# Substitutions in an antibody Fv against a Vibrio colicin immunity protein

Target, a colicin immunity protein from Vibrio: MGKLSKEQLIELANRFLNAESEEESSYLYNEFNKQFSHPDAANLFFYPENYNARKMGLSDYAPTVEEVIEIALRHKPIQL

Starting Fv, numbered sequentially along each chain: VH: EVTLKESGPALVKPTQTLTLTCTFSGFSSTSSALSGGWIRQPPGKALEWLANIYRQNLKFYNPSLKNRLTISKDTSKNQVVLTMTNMDPVDTATYYCARIIGPNFAVWGQGTMVTVSS VL: DIQMTQSPSSLSASVGDRVTITCLASEDVTFGFAWYQQKPGKAPKLLIYAADSLQSGVPSRFSGSGSGTDYTLTISSLQPEDFATYYCQQSDLFSRTFGGGTKVEIK

Modelled complex:
């Protein structure tokens, strides 16, 4: 995979977060996820890593774009 | 503690455009990261989702209404704004704004009644 | 679009009764499922999130269950303050859908 700089990842994230149609948002969702080993990196904008709705309470979850990217970059795939 | 308050006209004439404002208060994080939505309820009827805005500017609309709706944020004023065009008497409802945390409407405003009369 | 069929649309019950409300989704719910309580003239309140987790301050007589397409709200012993309308709601990344509501009235 090509490796985007942090600045380029921020730009891609902001394009996703500013998408104006469902088609554009679905496309950019996939393009953002492709940049990471994390299986659902774009979901981190909406809920925390390892979110399990049955086990986690509600909290004020509002990470910055940079925080999401840092979490996604730290993700290590599970070896099965 | 985040609280929300709706503001806008109580009475609108058919064909006019409705603009509603939701003001967020009491948060400590940047307003650009806040996510919000709009829901309406005609008198005596069920809740109907209208639109969401996530984070900076990611927007989603009820498909049956999307060509009449625009949602936006004014982060300098901690506001989420809904515009609905071509109002009709069937659009008479209480309009609520709500804060989105994860998949949920976690905190609701008190609602504002909008009457559309011919 | 996911359709939510909530039943019953209304019910009458006495204080102390066990009350069960159901929601059926037209497709599996994958992102979130919640229950809201609305008293007359008031805004809805989040009651249960994640299908079975109580929001802070919600009494333990309320419980939620279900997965996939079938979801249930139970009030184990109905109290006077529980007479209200209850709404289920599914969410995905793009949309929200409410059920038609269940009005719980005094018998």
């Amino acid at each position: 995979m090509g490796k985007l700089s942090k600045e380029q990842l921020i730009e891609l994230a902001n394009r996703f977060l500013n998408a104006e149609s469902e088609e554009e948002s679905s496309y950019l969702y996939n393009e953002f996820n492709k940049q990471f080993s994390h299986p659902d990196a774009a979901n981190l904008f909406f809920y925390p890593e390892n979110y399990n709705a049955r086990k986690m309470g509600l909290s004020d979850y509002a990470p910055t774009v940079e925080e999401v990217i840092e979490i996604a970059l730290r993700h290590k795939p599970i070896q099965l | 503690e985040v609280t929300l308050k709706e503001s806008g006209p109580a009475l609108v004439k058919p064909t006019q455009t409705l603009t509603l404002t939701c003001t967020f208060s009491g948060f400590s994080s940047t307003s650009s990261a806040l996510s919000g939505g709009w829901i309406r309820q005609p008198p005596g009827k069920a809740l109907e989702w209208l639109a969401n805005i996530y984070r900076q500017n990611l927007k989603f609309y009820n498909p049956s209404l999307k060509n009449r709706l625009t949602i936006s944020k004014d982060t300098s004023k901690n506001q989420v704004v809904l515009t609905m065009t071509n109002m009709d008497p069937v659009d008479t409802a209480t309009y609520y704004c709500a804060r989105i945390i994860g998949p949920n409407f976690a905190v609701w405003g008190q609602g504002t009644m909008v009457t559309v009369s011919s | 679009d996911i359709q939510m069929t909530q039943s019953p649309s209304s019910l009458s019950a006495s204080v102390g009764d066990r009350v069960t409300i159901t929601c059926l989704a037209s497709e599996d719910v994958t992102f979130g499922f919640a229950w809201y309580q609305q008293k007359p003239g008031k805004a809805p309140k989040l009651l249960i999130y994640a299908a079975d987790s109580l929001q802070s301050g919600v009494p333990s007589r309320f419980s939620g269950s279900g997965s996939g397409t079938d979801y249930t709200l139970t009030i184990s012993s109905l109290q006077p303050e529980d007479f209200a309308t209850y709404y289920c709601q599914q969410s995905d990344l793009f949309s929200r859908t409410f059920g038609g509501g269940t009005k719980v009235e005094i018998k």

All structures and effects on binding here were computed, not measured, and reflect how a structure prediction model judged the interface.

## 1. Heavy Y54→T and light L93→V

Heavy Y54 rested against target F46, and light L93 against target Y29 and F46. The double mutant scored far below the starting design, which served as the first reference. Neither new residue could be placed reliably. Shrinking both probably stripped hydrophobic cover from F46, though their effects could not be separated.

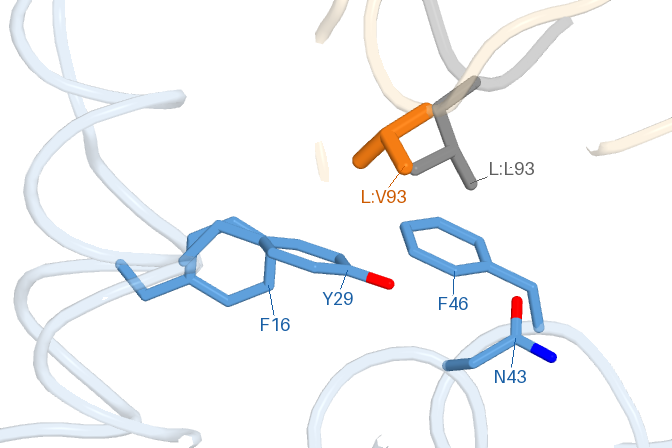
Light L93→V near target F16, Y29 and F46, with the old side chain gray, the new one orange and target residues blue. Here and below, any dashes link polar atoms that lie close in one sampled model; the text counts only contacts that most of the models share.

## 2. Heavy P103→G

Heavy P103, in CDR-H3, only grazed target Y51. Glycine underperformed in silico. It made marginal contact with target Y47 instead, and losing the proline ring may have loosened the loop and removed useful nonpolar surface.

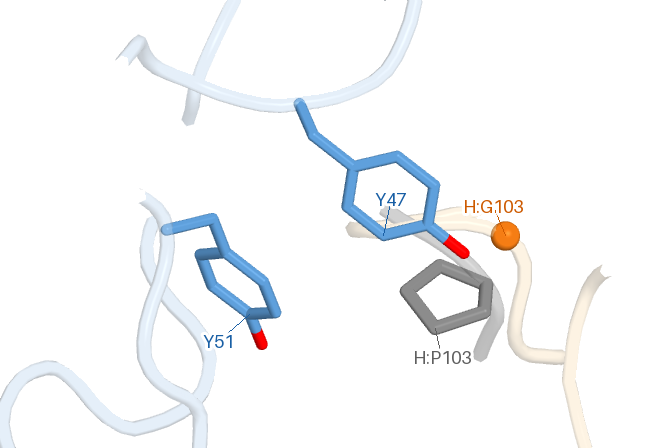
Heavy P103→G beside target Y47 and Y51.

## 3. Heavy R55→S

Heavy R55 lay against target L17, F45 and P63 and hydrogen-bonded to the backbone of the last two. Serine was predicted to be damaging. The model gave no dependable placement for it, but so short a side chain presumably could not reach both carbonyls.

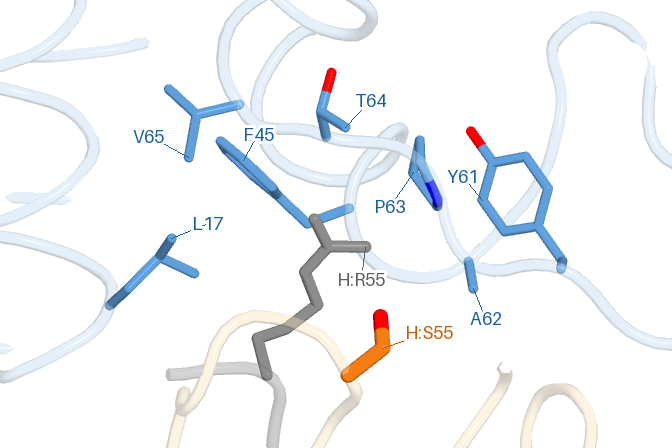
Heavy R55→S with target L17, F45 and P63.

## 4. Heavy F105→Y and light G32→K

Neither heavy F105 nor light G32 touched the target consistently. This mutant came out ahead in the prediction and became the reference. Light K32 packed against target Y47, while heavy Y105 still had no regular partner. Heavy L58 gained contact with target S25, and heavy F60 and Y61 with target E22, although light D52 lost its salt bridge to target R54. Lysine's aliphatic stem suits an aromatic neighbour, but either substitution could have supplied the benefit.

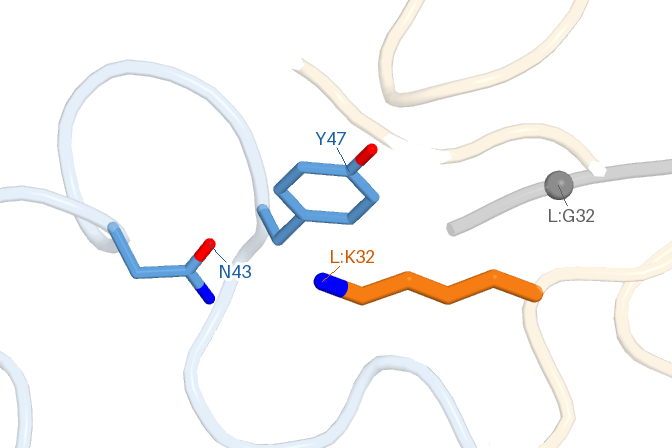
Light G32→K near target N43 and Y47.

## 5. Heavy Q56→G

Heavy Q56, in CDR-H2, leaned on target L17. Glycine was predicted to be tolerated, without displacing the reference. It only brushed target L17 and N18, and heavy N57 stopped packing against N18, suggesting that these contacts contributed little.

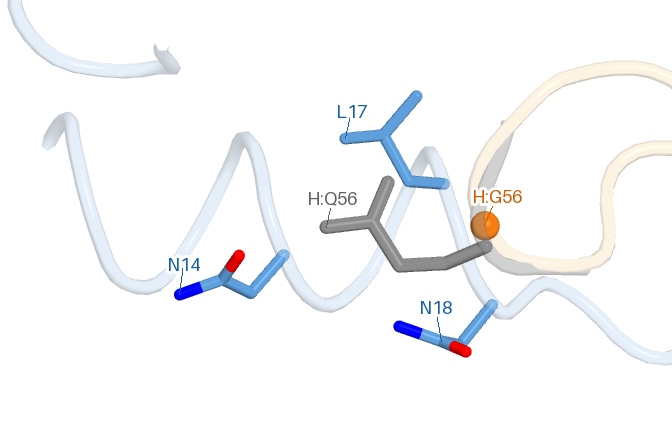
Heavy Q56→G beside target N14, L17 and N18.

## 6. Heavy L58→W and heavy G102→S

Heavy L58 sat against target F16, S25 and F46 and shared a main-chain hydrogen bond with target L17; heavy G102 skimmed target F46 and L58. The pair scored below the reference. The Fv shifted, with heavy W58 meeting target L17 and F45 without that hydrogen bond, and heavy S102 bonding to the backbone of target F46. Despite some new contacts nearby, heavy R55 lost both its bonds to the target backbone. The indole may have been too bulky, although the serine could also have driven the movement.

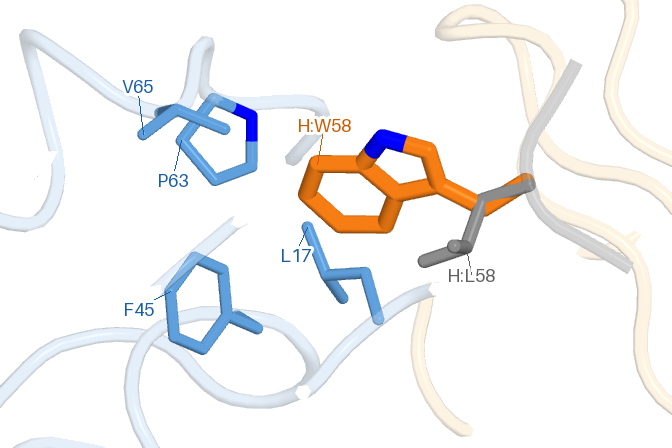
Heavy L58→W near target L17, F45 and P63, with the old binder superposed on the new pose.

## 7. Heavy F60→L

The ring of heavy F60 covered target E22 and S25. Leucine scored about level with the reference and was not kept. It scarcely reached S25, and heavy Y61 lost its bond to E22. New hydrogen bonds from heavy N57 to target E20 and from heavy K59 to target A19 may have offset these and other losses.

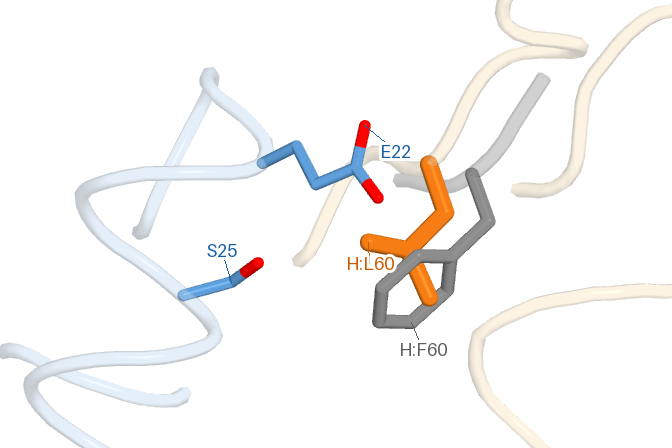
Heavy F60→L with target E22 and S25.

## 8. Light L93→F

Light L93 contacted target Y29 and F46, and its backbone hydrogen-bonded to target Y47. Phenylalanine came out behind in the prediction. It kept both packing partners and added target F16, but the bond to Y47 disappeared. Accommodating the rigid ring may have cost more than the extra contact returned.

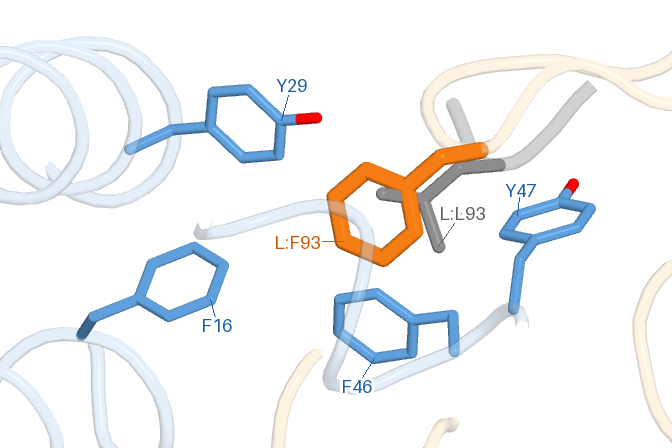
Light L93→F among target F16, Y29, F46 and Y47.

## 9. Light S53→T

Light S53, in CDR-L2, made glancing contact with target R54. Threonine was predicted to be neutral, so the reference stood. It found no lasting partner, and heavy L58 slipped off target S25; apparently neither contact mattered much.

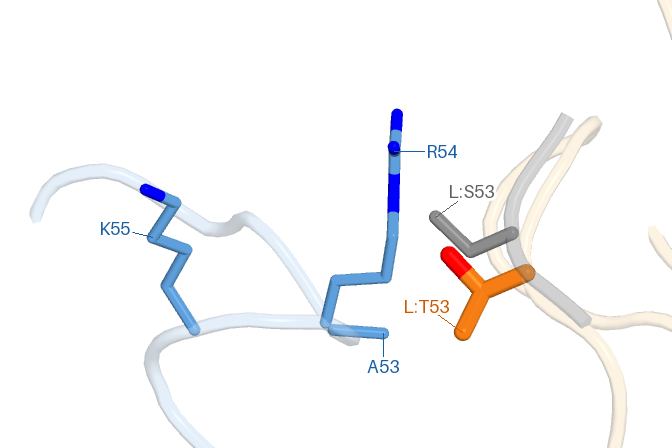
Light S53→T near target A53, R54 and K55.

## 10. Heavy A33→S

Heavy A33, in CDR-H1, just reached target A62. The mutant roughly matched the reference in silico and was not carried forward. Serine kept the same faint contact, its hydroxyl apparently adding nothing, and heavy L58 again left target S25.

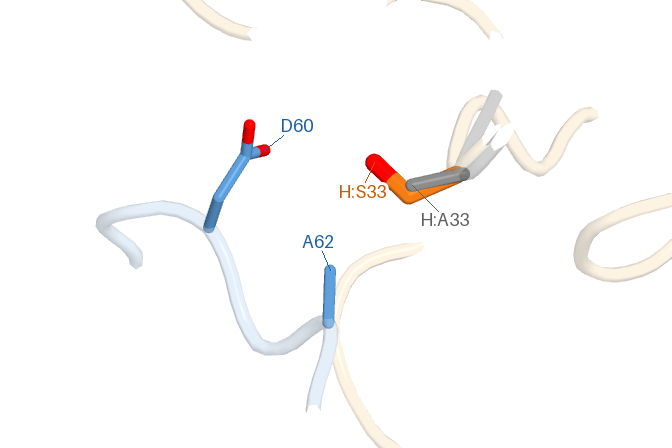
Heavy A33→S beside target D60 and A62.

## 11. Light F31→Y

In the reference, light F31 packed against target N52. Tyrosine was predicted to be tolerated, and the reference stayed unchanged. It added a hydrogen bond to target N43 and packing with target Y47 and Y51, so the contacts did not explain the flat result.

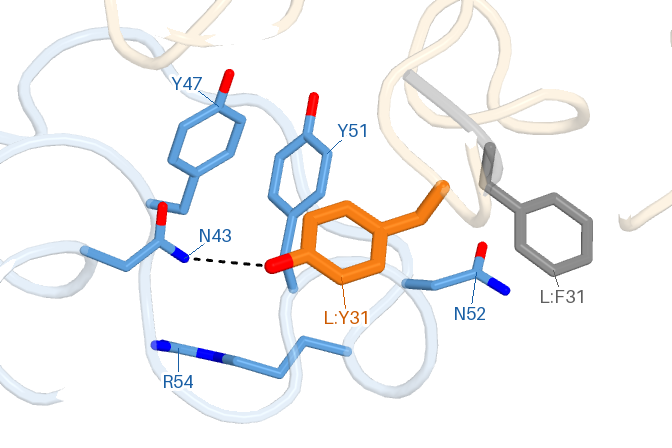
Light F31→Y with target N43, Y47, Y51 and N52.

## 12. Heavy P103→L

By now heavy P103 rested on target Y47 and Y51. Leucine outperformed it in silico, making this mutant the reference. It engaged target F46 and Y47, and light Y49 gained a hydrogen bond to the backbone of target L58. Some packing was lost, including that of light K32 on Y47 and light A50 on Y51. Together with the glycine result, this suggested that the aromatic patch rewarded a larger nonpolar side chain here.

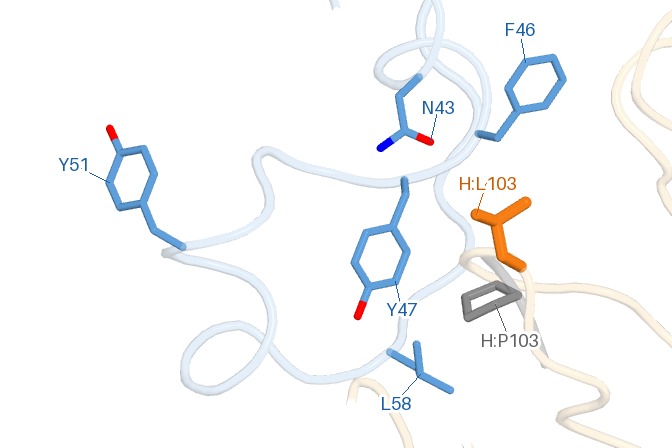
Heavy P103→L among target F46, Y47, Y51 and L58.

## 13. Light D52→S and light F94→V

Light D52 lay just within reach of target R54, while light F94 packed against target Y29. The combination was predicted to be damaging. Neither replacement held a consistent contact, and heavy Y61 replaced heavy F60 against target E22. Losing the aromatic pairing was a plausible cause, but so was removing a negative charge near target R54 and K55.

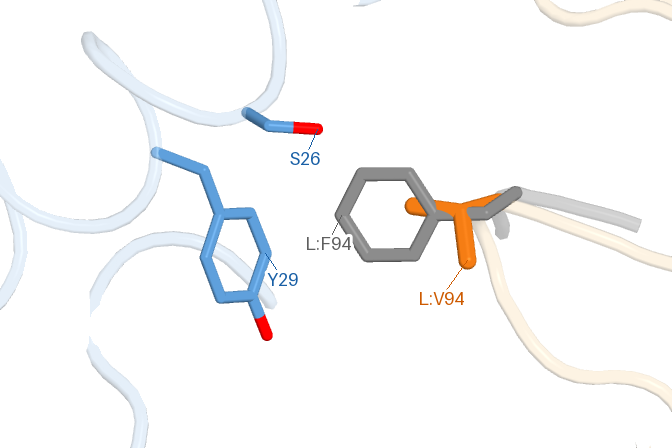
Light F94→V near target S26 and Y29.

## 14. Heavy I101→R

Heavy I101 lightly touched target L58, S59 and Y61. Arginine scored below the reference. It packed against S59 and bonded to its backbone, but heavy R99 lost its salt bridge to target D60, and light Y49 its bond to target L58. A second positive charge so close to heavy R99 may have disturbed that ion pair.

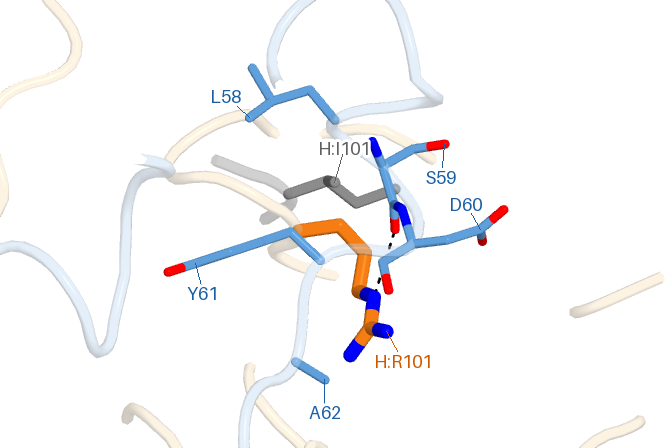
Heavy I101→R alongside target L58, S59 and D60.

## 15. Heavy R55→S

In the current reference, heavy R55 lay across target L17 and F46, still bonding to the backbone of target F45 and P63. Here serine came out far behind in the prediction. It made no persistent contact, and the salt bridge between heavy R99 and target D60 also vanished. Both tests pointed to the arginine as an anchor, probably because it combined reach with hydrogen-bond donors for exposed carbonyls.

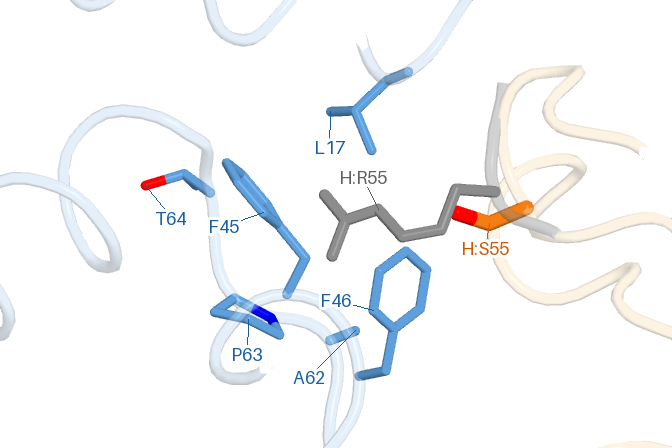
Heavy R55→S with target L17, F45, F46 and P63.

## 16. Heavy N57→Y

Heavy N57 formed a main-chain hydrogen bond with target L17. The tyrosine mutant underperformed in silico. It preserved that bond and added packing against target N18 and E20, so the contacts offered no explanation. Perhaps asparagine better suited the loop's turn.

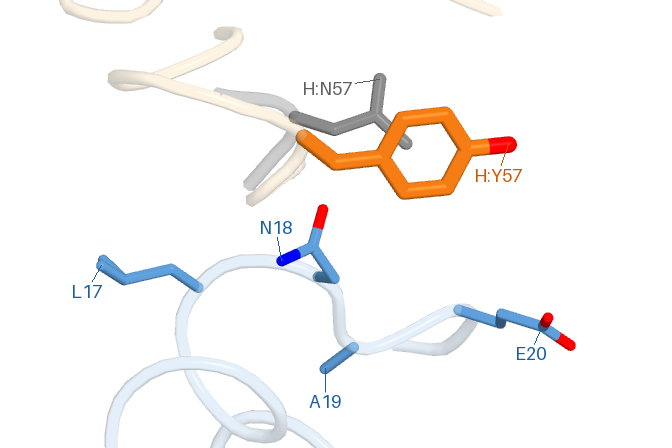
Heavy N57→Y beside target L17, N18 and E20.

## 17. Heavy G36→V

Heavy G36, in CDR-H1, had no regular contact with the target. Valine was predicted to be advantageous and entered the reference. It too stayed clear of the target, but heavy L103 and N104 gained hydrogen bonds to target Y51, and L103 traded packing on target F46 for Y51. Heavy F60 lost target S25, and light L93 lost target Y29. The effect was probably indirect, with valine filling space inside the Fv and repositioning CDR-H3.

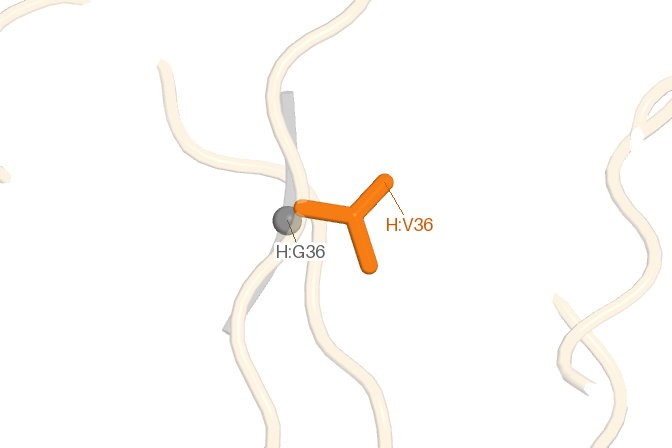
Heavy G36→V, with no target residue near enough to draw.

## The final design and what the target favors

The best design combined heavy G36→V, P103→L and F105→Y with light G32→K, and scored far above the start, with a moderately confident predicted interface.

Final sequence: VH: EVTLKESGPALVKPTQTLTLTCTFSGFSSTSSALSVGWIRQPPGKALEWLANIYRQNLKFYNPSLKNRLTISKDTSKNQVVLTMTNMDPVDTATYYCARIIGLNYAVWGQGTMVTVSS VL: DIQMTQSPSSLSASVGDRVTITCLASEDVTFKFAWYQQKPGKAPKLLIYAADSLQSGVPSRFSGSGSGTDYTLTISSLQPEDFATYYCQQSDLFSRTFGGGTKVEIK

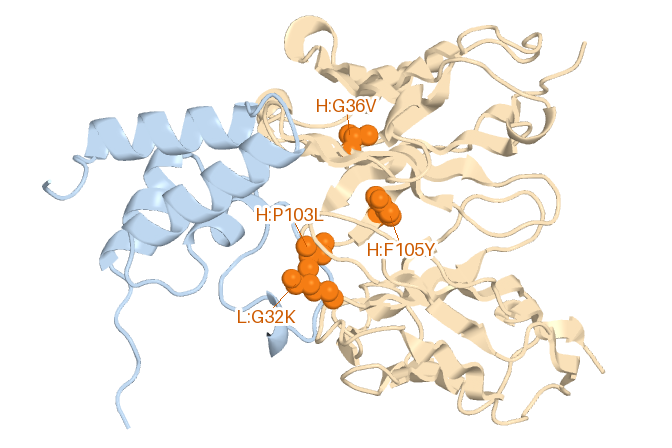
The final complex, with the target pale blue, the binder pale orange and side chains that differ from the start as orange spheres.

The predictions favored keeping CDR-H2 anchored, with arginine at heavy 55 reaching the backbone of target F45 and P63, and heavy N57 and L58 pairing with the main chain of target L17. Around the target's aromatic residues they favored well-fitted hydrophobic groups: heavy Y54, heavy L58 and light L93 on F46, heavy L103 on Y47 and Y51, and light F94 on Y29. Light 31 accepted either phenylalanine or tyrosine. Light Y49 covered target M56 to L58, heavy R99 paired with target D60, and valine at heavy 36 appeared to help from behind the interface.

The predictions argued against serine at heavy 55, glycine at heavy 103, arginine at heavy 101, and the aromatic rings tried at heavy 57 and light 93. Shrinking heavy 54, light 93 or light 94 and enlarging heavy 58 were also suspect, though tested only in pairs. Heavy 33, 56 and 60 and light 53 tolerated the substitutions tried. Extra contacts alone did not ensure better predicted binding, especially when they displaced a backbone hydrogen bond or the salt bridge to target D60.